Scientist: The target is the KRR1 small subunit processome component second KH domain-containing protein from uncultured marine thaumarchaeote AD1000_33_B07.

Target sequence: MSDALPFKAMEIVTAIGRGFSPKKALMLLEEDNVLHIIDLHEFVGKSTDQMERIKGRIIGENGKARTNMENLTNTSISVYGKTVSIIGSTNKLKNVIDAISSLSSGSMHGSVYSKLEAVRRREKLDKLQLWENQDVF

Starting minibinder: SEEAYEAEKARLVEQAREFKAEFVAAFRAAGDEDQAERIAAFYDVMKMFIEKGLIGESGLEMVRDELEGPLEDELQ

Backbone model:
């Protein structure tokens, strides 16, 4: 417990620096949650105009794109400065990273949401099937 | 002693309050009111960490280091 907790405390500080509210940053105290930071220059290089366009696509009108992705993946997402940061479990992080990459490449928002929804549905079914197939002690 | 341990925690909490005031002012001066408000609210988290023994003197210095990068980016 004490070995991991100081590391978690510093992750929480880093999350505040990347624009998460304290409430969302505290989600990192949950054992399965980690912080992942994406440098948006990886998608657009040094273009200021392209940076603002990509940020706008990720946030969406009234923040709706970000909120939809958060809900579909059970993650928290912060677009701040030159980064997009994600708090969530490791398997969910991959789904969000793929979604952000797709939006940055110009994919339609509806297509990204449909893919995330399909992944979420598949994960729920796999979980139920694992429970039904679990051996007895 | 337990009295010395509690006094050290109180000192660190006051130091954290000073860090909050410094960075809130800095982000407001940079025009980022939303981040200033997030840092102001973060003080309660820092106080909790200090009271639980999760952050000491060196931990508070690391807090400063983690916030200075985003602040420098905001000013540039």
């Amino acid at each position: 417990m004490s070995d991991a907790l100081p590391f978690k405390a510093m992750e929480i500080v880093t999350a505040i620096g990347r624009g998460f509210s304290p409430k969302k940053a505290l989600m990192l105290l949950e054992e399965d949650n980690v912080l992942h930071i994406i440098d948006l220059h990886e998608f657009v290089g040094k273009s200021t105009d392209q940076m603002e366009r990509i940020k706008g696509r990720i946030i969406g009108e009234n923040g709706k794109a970000r909120t939809n992705m958060e809900n579909l993946t059970n993650t928290s997402i912060s677009v701040y400065g030159k980064t997009v940061s994600i708090i969530g479990s490791t398997n969910k992080l991959k789904n969000v990273i793929d979604a952000i990459s797709s939006l940055s490449s110009g994919s339609m928002h509806g297509s990204v949401y449909s893919k995330l929804e399909a992944v979420r549905r598949r994960e729920k079914l796999d979980k139920l099937q694992l429970w039904e197939n679990q051996d007895v002690f | 002693s337990e009295e010395a341990y509690e006094a050290e925690k109180a000192r660190l909490v006051e130091q954290a309050r000073e860090f909050k005031a410094e960075f809130v002012a800095a982000f407001r001066a940079a025009g980022d009111e939303d981040q200033a408000e997030r840092i102001a609210a973060f003080y309660d988290v820092m106080k909790m960490f200090i009271e639980k023994g999760l952050i000491g003197e060196s931990g508070l210095e690391m807090v400063r280091d983690e916030l200075e990068g985003p602040l420098e980016d905001e000013l540039q």

Colleague: All the structures and binding effects here are computed, and none is measured.

Scientist: Do F49L, M62E and P70Q together strengthen or weaken the complex?

Colleague: They are predicted to weaken it greatly, so we keep the starting design as the parent. There, the binder's Phe49, in helix 2, rests on the target's Ala9 and Ile12, while its Met62 and Pro70, in helix 3, touch the target's Met10 and Gly17. The variant has no reliable placement. Shrinking one hydrophobic side chain and charging another could both hurt, but the effects can't be separated.

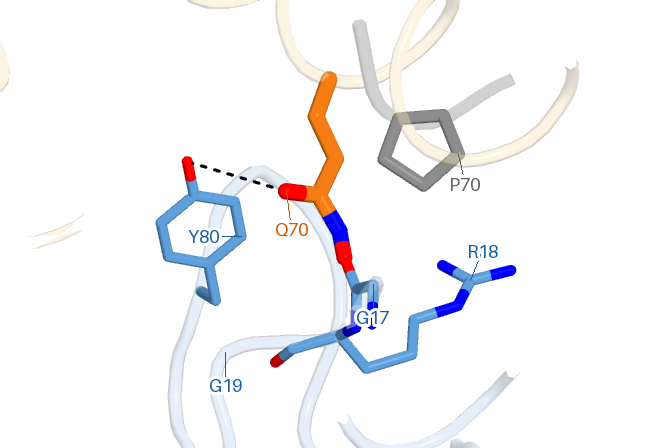
P70Q near the target's Gly17, Arg18 and Tyr80, with the old side chain gray, the new one orange and target residues blue. Here and below, any dashes link polar atoms that lie close in one sampled model; the discussion ignores those that don't recur across predictions.

Scientist: I'm worried Q35R might wreck binding. Should I be?

Colleague: Yes, binding is predicted to worsen sharply, and the parent stays. The binder's Gln35, in helix 2, hydrogen bonds to the backbone of the target's Ile16 and lies against its Tyr80. With arginine, the model finds no convincing binding mode. Perhaps the longer, charged side chain fits poorly in this particular arrangement.

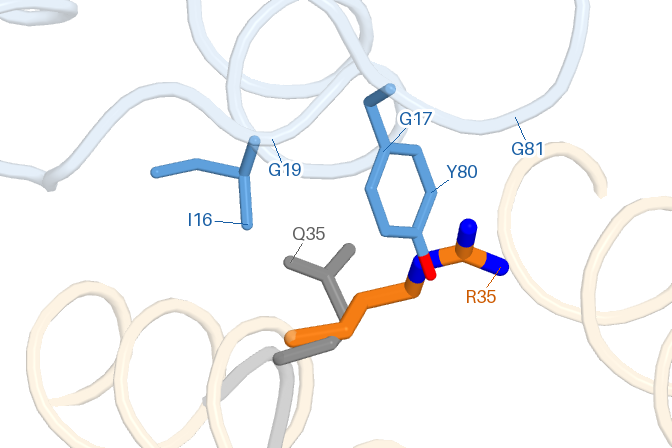
Q35R laid onto the parent's pose, near the target's Ile16, Gly17 and Tyr80.

Scientist: Should I prioritize G59W when choosing which binders to make?

Colleague: There's no particular reason to: predicted binding is about the same, so we leave it out. The binder's Gly59, in helix 3, only grazes the target's Met10. Tryptophan reaches the target's Ala9 and Val13, so there seems to be room for a large ring, though the extra packing brings no clear benefit.

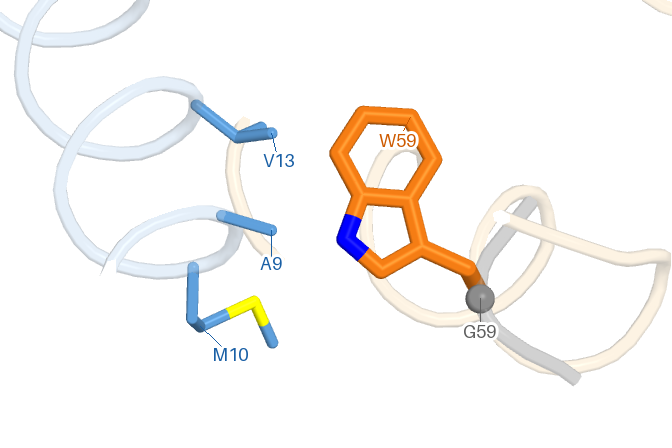
G59W beside the target's Ala9, Met10 and Val13.

Scientist: Does R38N strengthen or weaken the complex?

Colleague: It strengthens it in the prediction, and this variant becomes the parent. The binder's Arg38, in helix 2, lies along the target's Gly19, Phe20 and Ser21, hydrogen bonding to the Gly19 backbone. Asparagine bonds to the backbones of both Gly19 and Phe20, and sits against Ser21 and Pro22. The binder's Phe42 also gains contact with the target's Ile12. A short amide can both donate and accept hydrogen bonds, which plausibly suits this loop's exposed backbone.

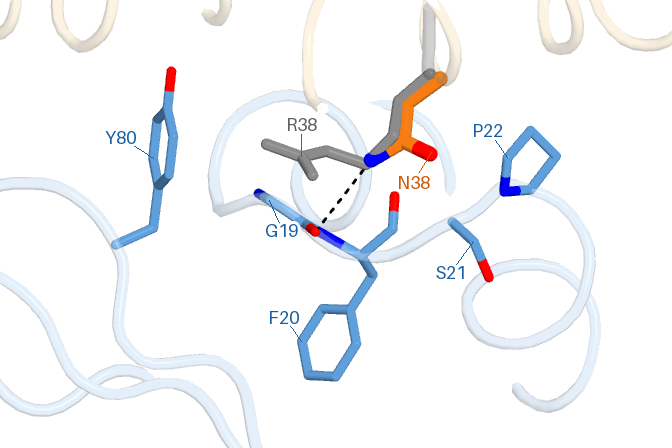
R38N beside the target's Gly19, Phe20, Ser21 and Pro22.

Scientist: Should I worry that F49V, I55R and E74D might wreck binding?

Colleague: Yes, the predicted loss is large, so we drop them. In the parent, Phe49 covers the target's Ala9 and Ile12, the loop residue Ile55 brushes the target's Ala9 and Met10, and Glu74 in helix 3 leans on the target's Tyr80. The variant can't be docked with confidence. Losing the ring or putting a charge beside that nonpolar patch might explain it, but neither is tested alone.

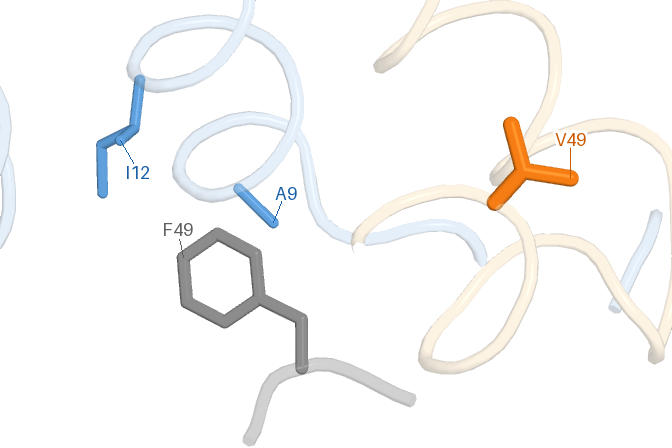
F49V laid onto the parent's pose, near the target's Ala9 and Ile12.

Scientist: Is the combination of Q35R, F42Q and E66Q one to prioritize?

Colleague: Yes, predicted binding rises, and the new parent carries all three. The binder shifts on the target. Its Phe42, in helix 2, lay against the target's Ile12, Val13 and Ile16; glutamine keeps the Val13 and Ile16 contacts and hydrogen bonds to the Val13 backbone. In helix 3, the binder's Glu66 touched the target's Val13 and Thr14, whereas Gln66 hardly reaches Thr14.

The binder's Arg35 still meets the target's Tyr80 but lacks glutamine's bond to the target's Ile16 backbone. The binder's Asn38 takes over that bond, leaving the target's Gly19, and the binder's Asp32 lets go of Tyr80. No single mutation can take the credit. Since Q35R alone fared badly earlier, its effect seems to depend on its surroundings.

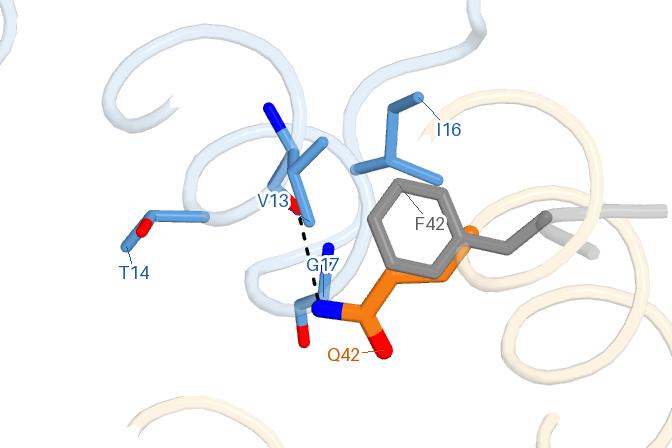
F42Q with the old binder laid onto the new pose, near the target's Val13, Thr14 and Ile16.

Scientist: Does P70D make the complex stronger or weaker?

Colleague: Stronger, the model says, and Asp70 joins the parent. The binder's Pro70 has no lasting contact after the shift. Aspartate forms a salt bridge with the target's Arg18 and rests against its Tyr80. The binder's Arg35 also gains a hydrogen bond to Tyr80, and its Asp73 now lies against the target's Lys82. Matching this positive region with a negative charge is a likely reason, although removing a proline from helix 3 may help too.

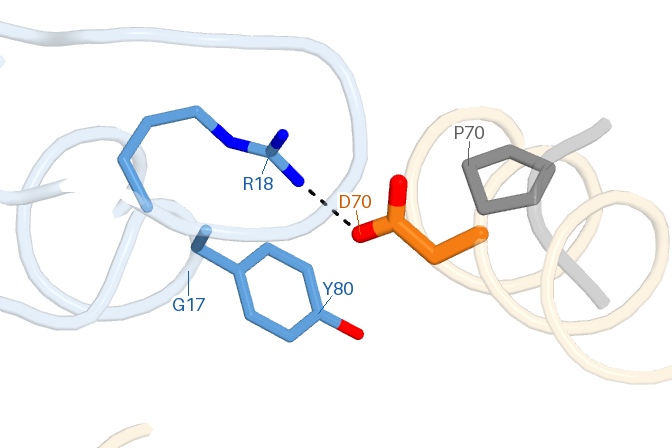
P70D beside the target's Gly17, Arg18 and Tyr80.

Scientist: I'm worried about Q42L. Might it wreck binding?

Colleague: No, it seems to leave predicted binding alone, and the parent keeps Gln42. Leucine retains the packing against the target's Val13 and Ile16 but cannot hydrogen bond to the Val13 backbone. Nearby, the binder's Asn38 switches from the target's Ile16 backbone to that of Phe20. Glutamine's hydrogen bond therefore looks dispensable, perhaps offset by leucine's hydrophobic fit.

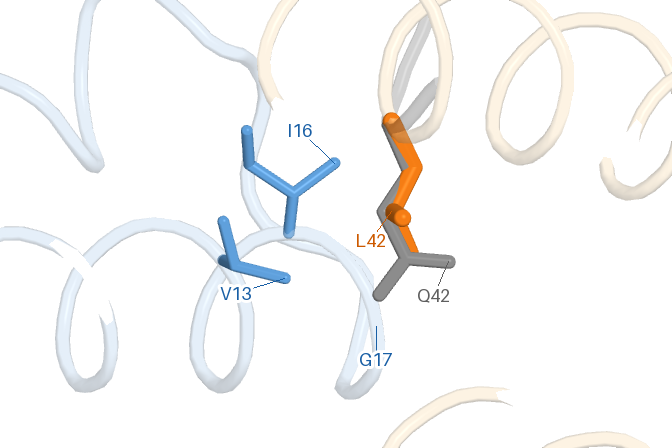
Q42L beside the target's Val13, Ile16 and Gly17.

Scientist: Should I prioritize a binder with R35Q, F49L and D70Q?

Colleague: No, predicted binding falls a long way, and the parent stands. The binder changes position. Its Gln35 only skims the target's Gly17 and Tyr80, where arginine hydrogen bonded to Tyr80. Its Leu49 reaches just the target's Ala9, where phenylalanine also covered Ile12 and Val13. Its Gln70 loses the salt bridge to the target's Arg18. The binder's Leu54 and Ile55 lose packing too. Both ends of the interface seem to loosen, so I can't blame one mutation.

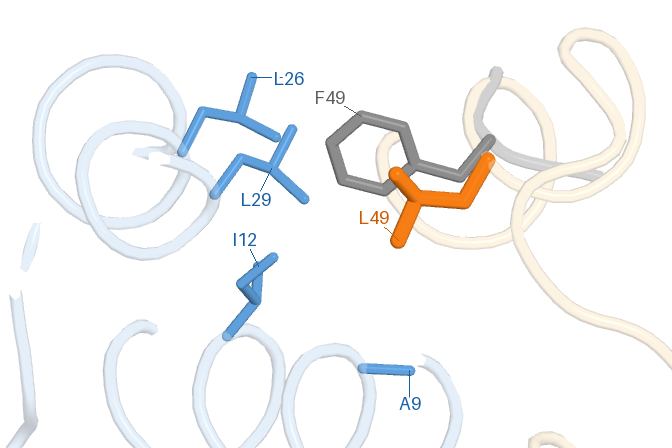
F49L with the old binder laid onto the new pose, near the target's Ala9, Ile12 and Leu26.

Scientist: Does G69D strengthen or weaken the complex?

Colleague: Neither, by the prediction, so it isn't kept. The binder's position 69 is next to Asp70 in helix 3, but neither glycine nor aspartate makes a consistent contact with the target. An added negative charge apparently does little without a partner in reach.

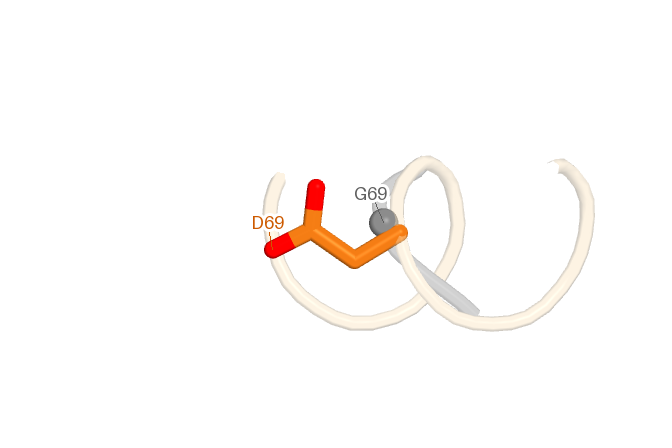
G69D, with no target residue close enough to be drawn.

Scientist: Could F27M, F49K and D73N wreck binding?

Colleague: Yes, binding is expected to be far worse, and we stay with the parent. No dependable pose emerges. In the parent, Phe27 in helix 1 scarcely meets the target's Tyr80, Phe49 sits on the target's Ala9, Ile12 and Val13, and Asp73 forms a salt bridge with the target's Lys82. Lysine on a hydrophobic patch would be costly, and asparagine cannot keep that charge pairing. Either could contribute.

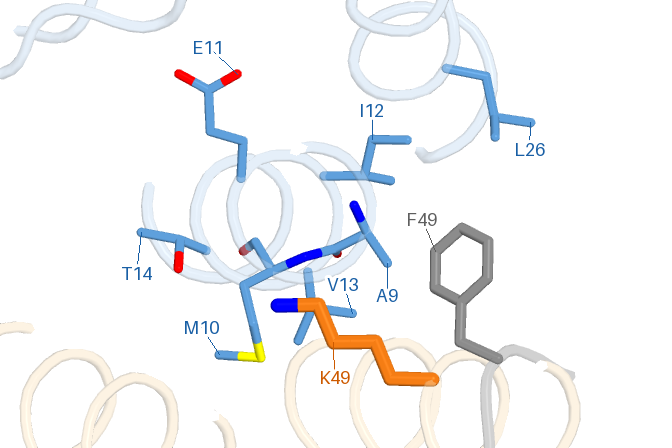
F49K laid onto the parent's pose, near the target's Ala9, Ile12 and Val13.

Scientist: Should Q66N be a priority?

Colleague: Not especially. Computed binding is essentially unchanged, so Gln66 stays. That binder residue makes only glancing contact with the target's Thr14, and the shorter asparagine holds no contact at all. There is probably little to lose here.

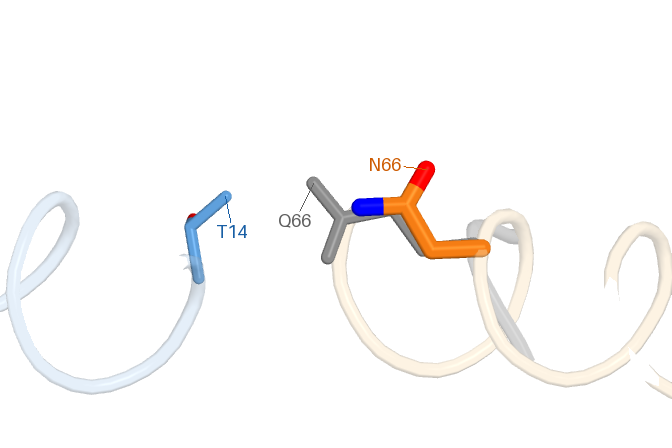
Q66N near the target's Thr14.

Scientist: Does R35Q on its own strengthen or weaken the complex?

Colleague: It is predicted to do neither, and the parent keeps Arg35. Arginine hydrogen bonds to the target's Tyr80 but sits close to the target's Arg18, another positive charge. Glutamine avoids that repulsion, still lies against Tyr80 and bonds to the target's Gly17 backbone, while the binder's Asp32 bonds to Tyr80 again. This suggests the earlier loss with R35Q, F49L and D70Q required at least one of the other two mutations.

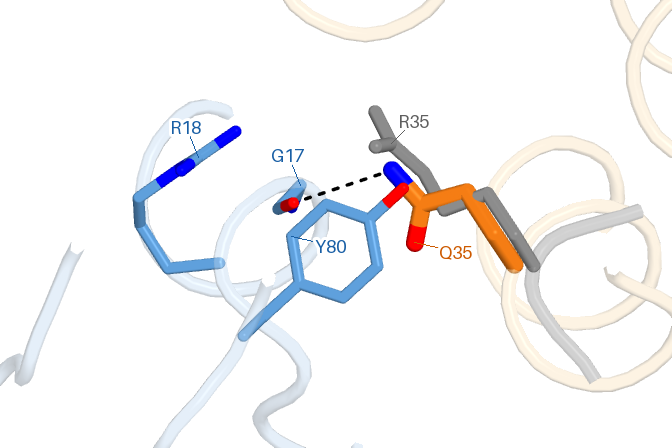
R35Q beside the target's Gly17, Arg18 and Tyr80.

Scientist: I'm worried L54Q might ruin binding. Should I be?

Colleague: No, the prediction hardly moves, and the parent is unchanged. The binder's Leu54, in the loop between helices 2 and 3, nestles against the target's Leu5, Pro6 and Ala9. Glutamine instead touches the target's Ala4 and hydrogen bonds to its backbone. This edge of the interface seems to accept a polar contact in place of a hydrophobic one.

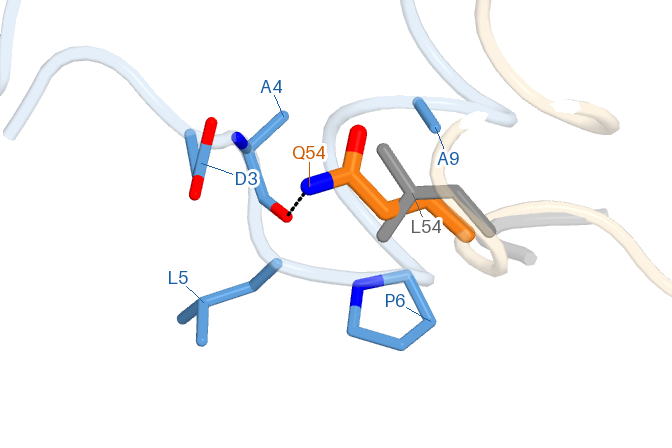
L54Q near the target's Ala4, Leu5, Pro6 and Ala9.

Scientist: Should I prioritize L54V?

Colleague: There's no real reason to, as modelled binding is about level, so Leu54 remains. The smaller valine keeps contact with the target's Leu5 and Pro6 but no longer reaches Ala9. Together with the glutamine result, that points to a forgiving position.

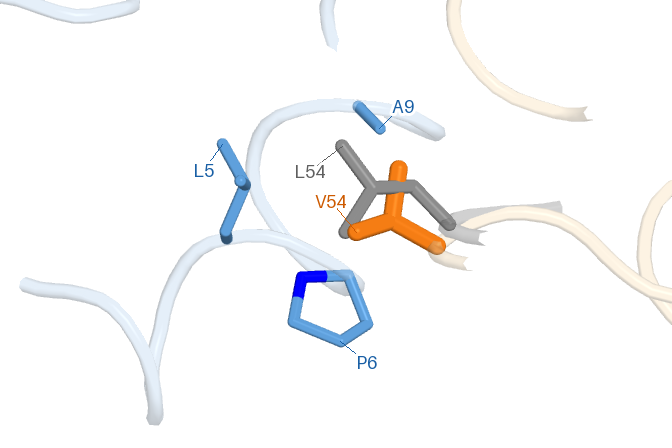
L54V beside the target's Leu5, Pro6 and Ala9.

Scientist: Is the complex stronger or weaker with R35K?

Colleague: It is predicted to be much the same, so we don't adopt it. Like arginine, the binder's Lys35 lies on the target's Tyr80 and near its positive Arg18, but it hydrogen bonds to the target's Gly17 backbone instead of Tyr80. In this parent, arginine, lysine and glutamine look interchangeable, perhaps because all can pack against the ring and find a polar partner.

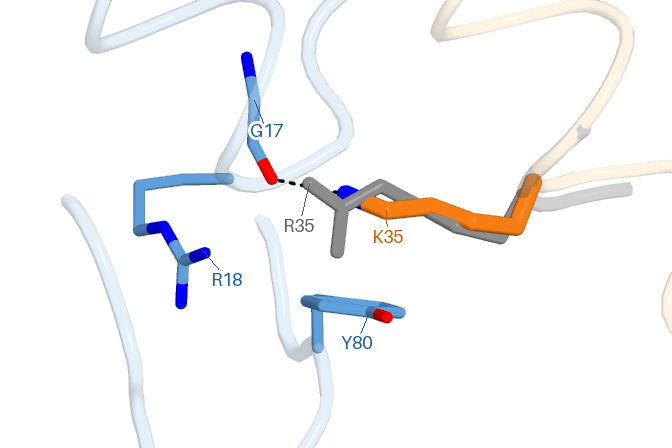
R35K beside the target's Gly17, Arg18 and Tyr80.

Scientist: Should I worry about F27Y wrecking binding?

Colleague: No, it appears to leave computed binding where it is, and Phe27 stays. Tyrosine's hydroxyl turns the binder's faint contact with the target's Tyr80 into a hydrogen bond. Elsewhere, the binder's Ile55 gains contact with the target's Val13, while its Met62 loses the target's Met10. The contacts don't make clear why the new bond brings no gain.

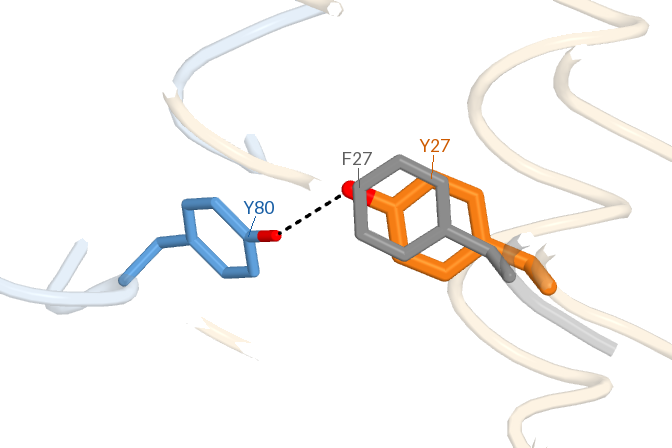
F27Y beside the target's Tyr80.

Scientist: Which design comes out best overall?

Colleague: The current parent, which carries Q35R, R38N, F42Q, E66Q and P70D. It has a confidently modelled interface and is predicted to bind far better than the starting design.

Final sequence: SEEAYEAEKARLVEQAREFKAEFVAAFRAAGDEDRAENIAAQYDVMKMFIEKGLIGESGLEMVRDQLEGDLEDELQ

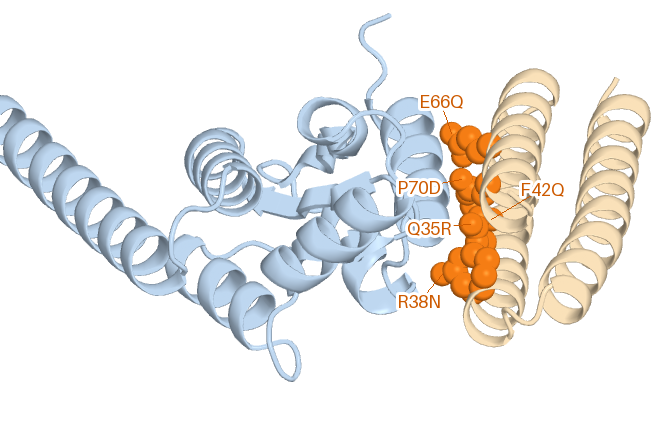
The final complex, with the target pale blue, the binder pale orange and side chains that differ from the start as orange spheres.

Scientist: So what does this target want from a binder?

Colleague: The predictions favor hydrophobic cover for the target's helix from Ala9 to Ile16, supplied by the binder's Val45, Met46, Phe49, Ile55 and Met62. Phe49 looks worth keeping: every variant replacing it does much worse, although each has other mutations too.

They also favor a short amide, asparagine, at binder position 38 to meet the target's backbone, and aspartate at 70 to pair with the target's Arg18. The binder's Asp73 makes a similar pairing with the target's Lys82, though its value isn't isolated.

In the final design, binder position 42 takes glutamine or leucine against the target's Val13 and Ile16. Position 35 takes a long polar side chain against the target's Tyr80, but arginine there fares badly in the starting design. Positions 27, 54, 66 and 69 tolerate the changes tried.

The predictions argue against combinations that shrink the hydrophobic cover, put charges into it or remove the salt bridges. They also give little reason to add bulk or a hydrogen bond simply because it fits.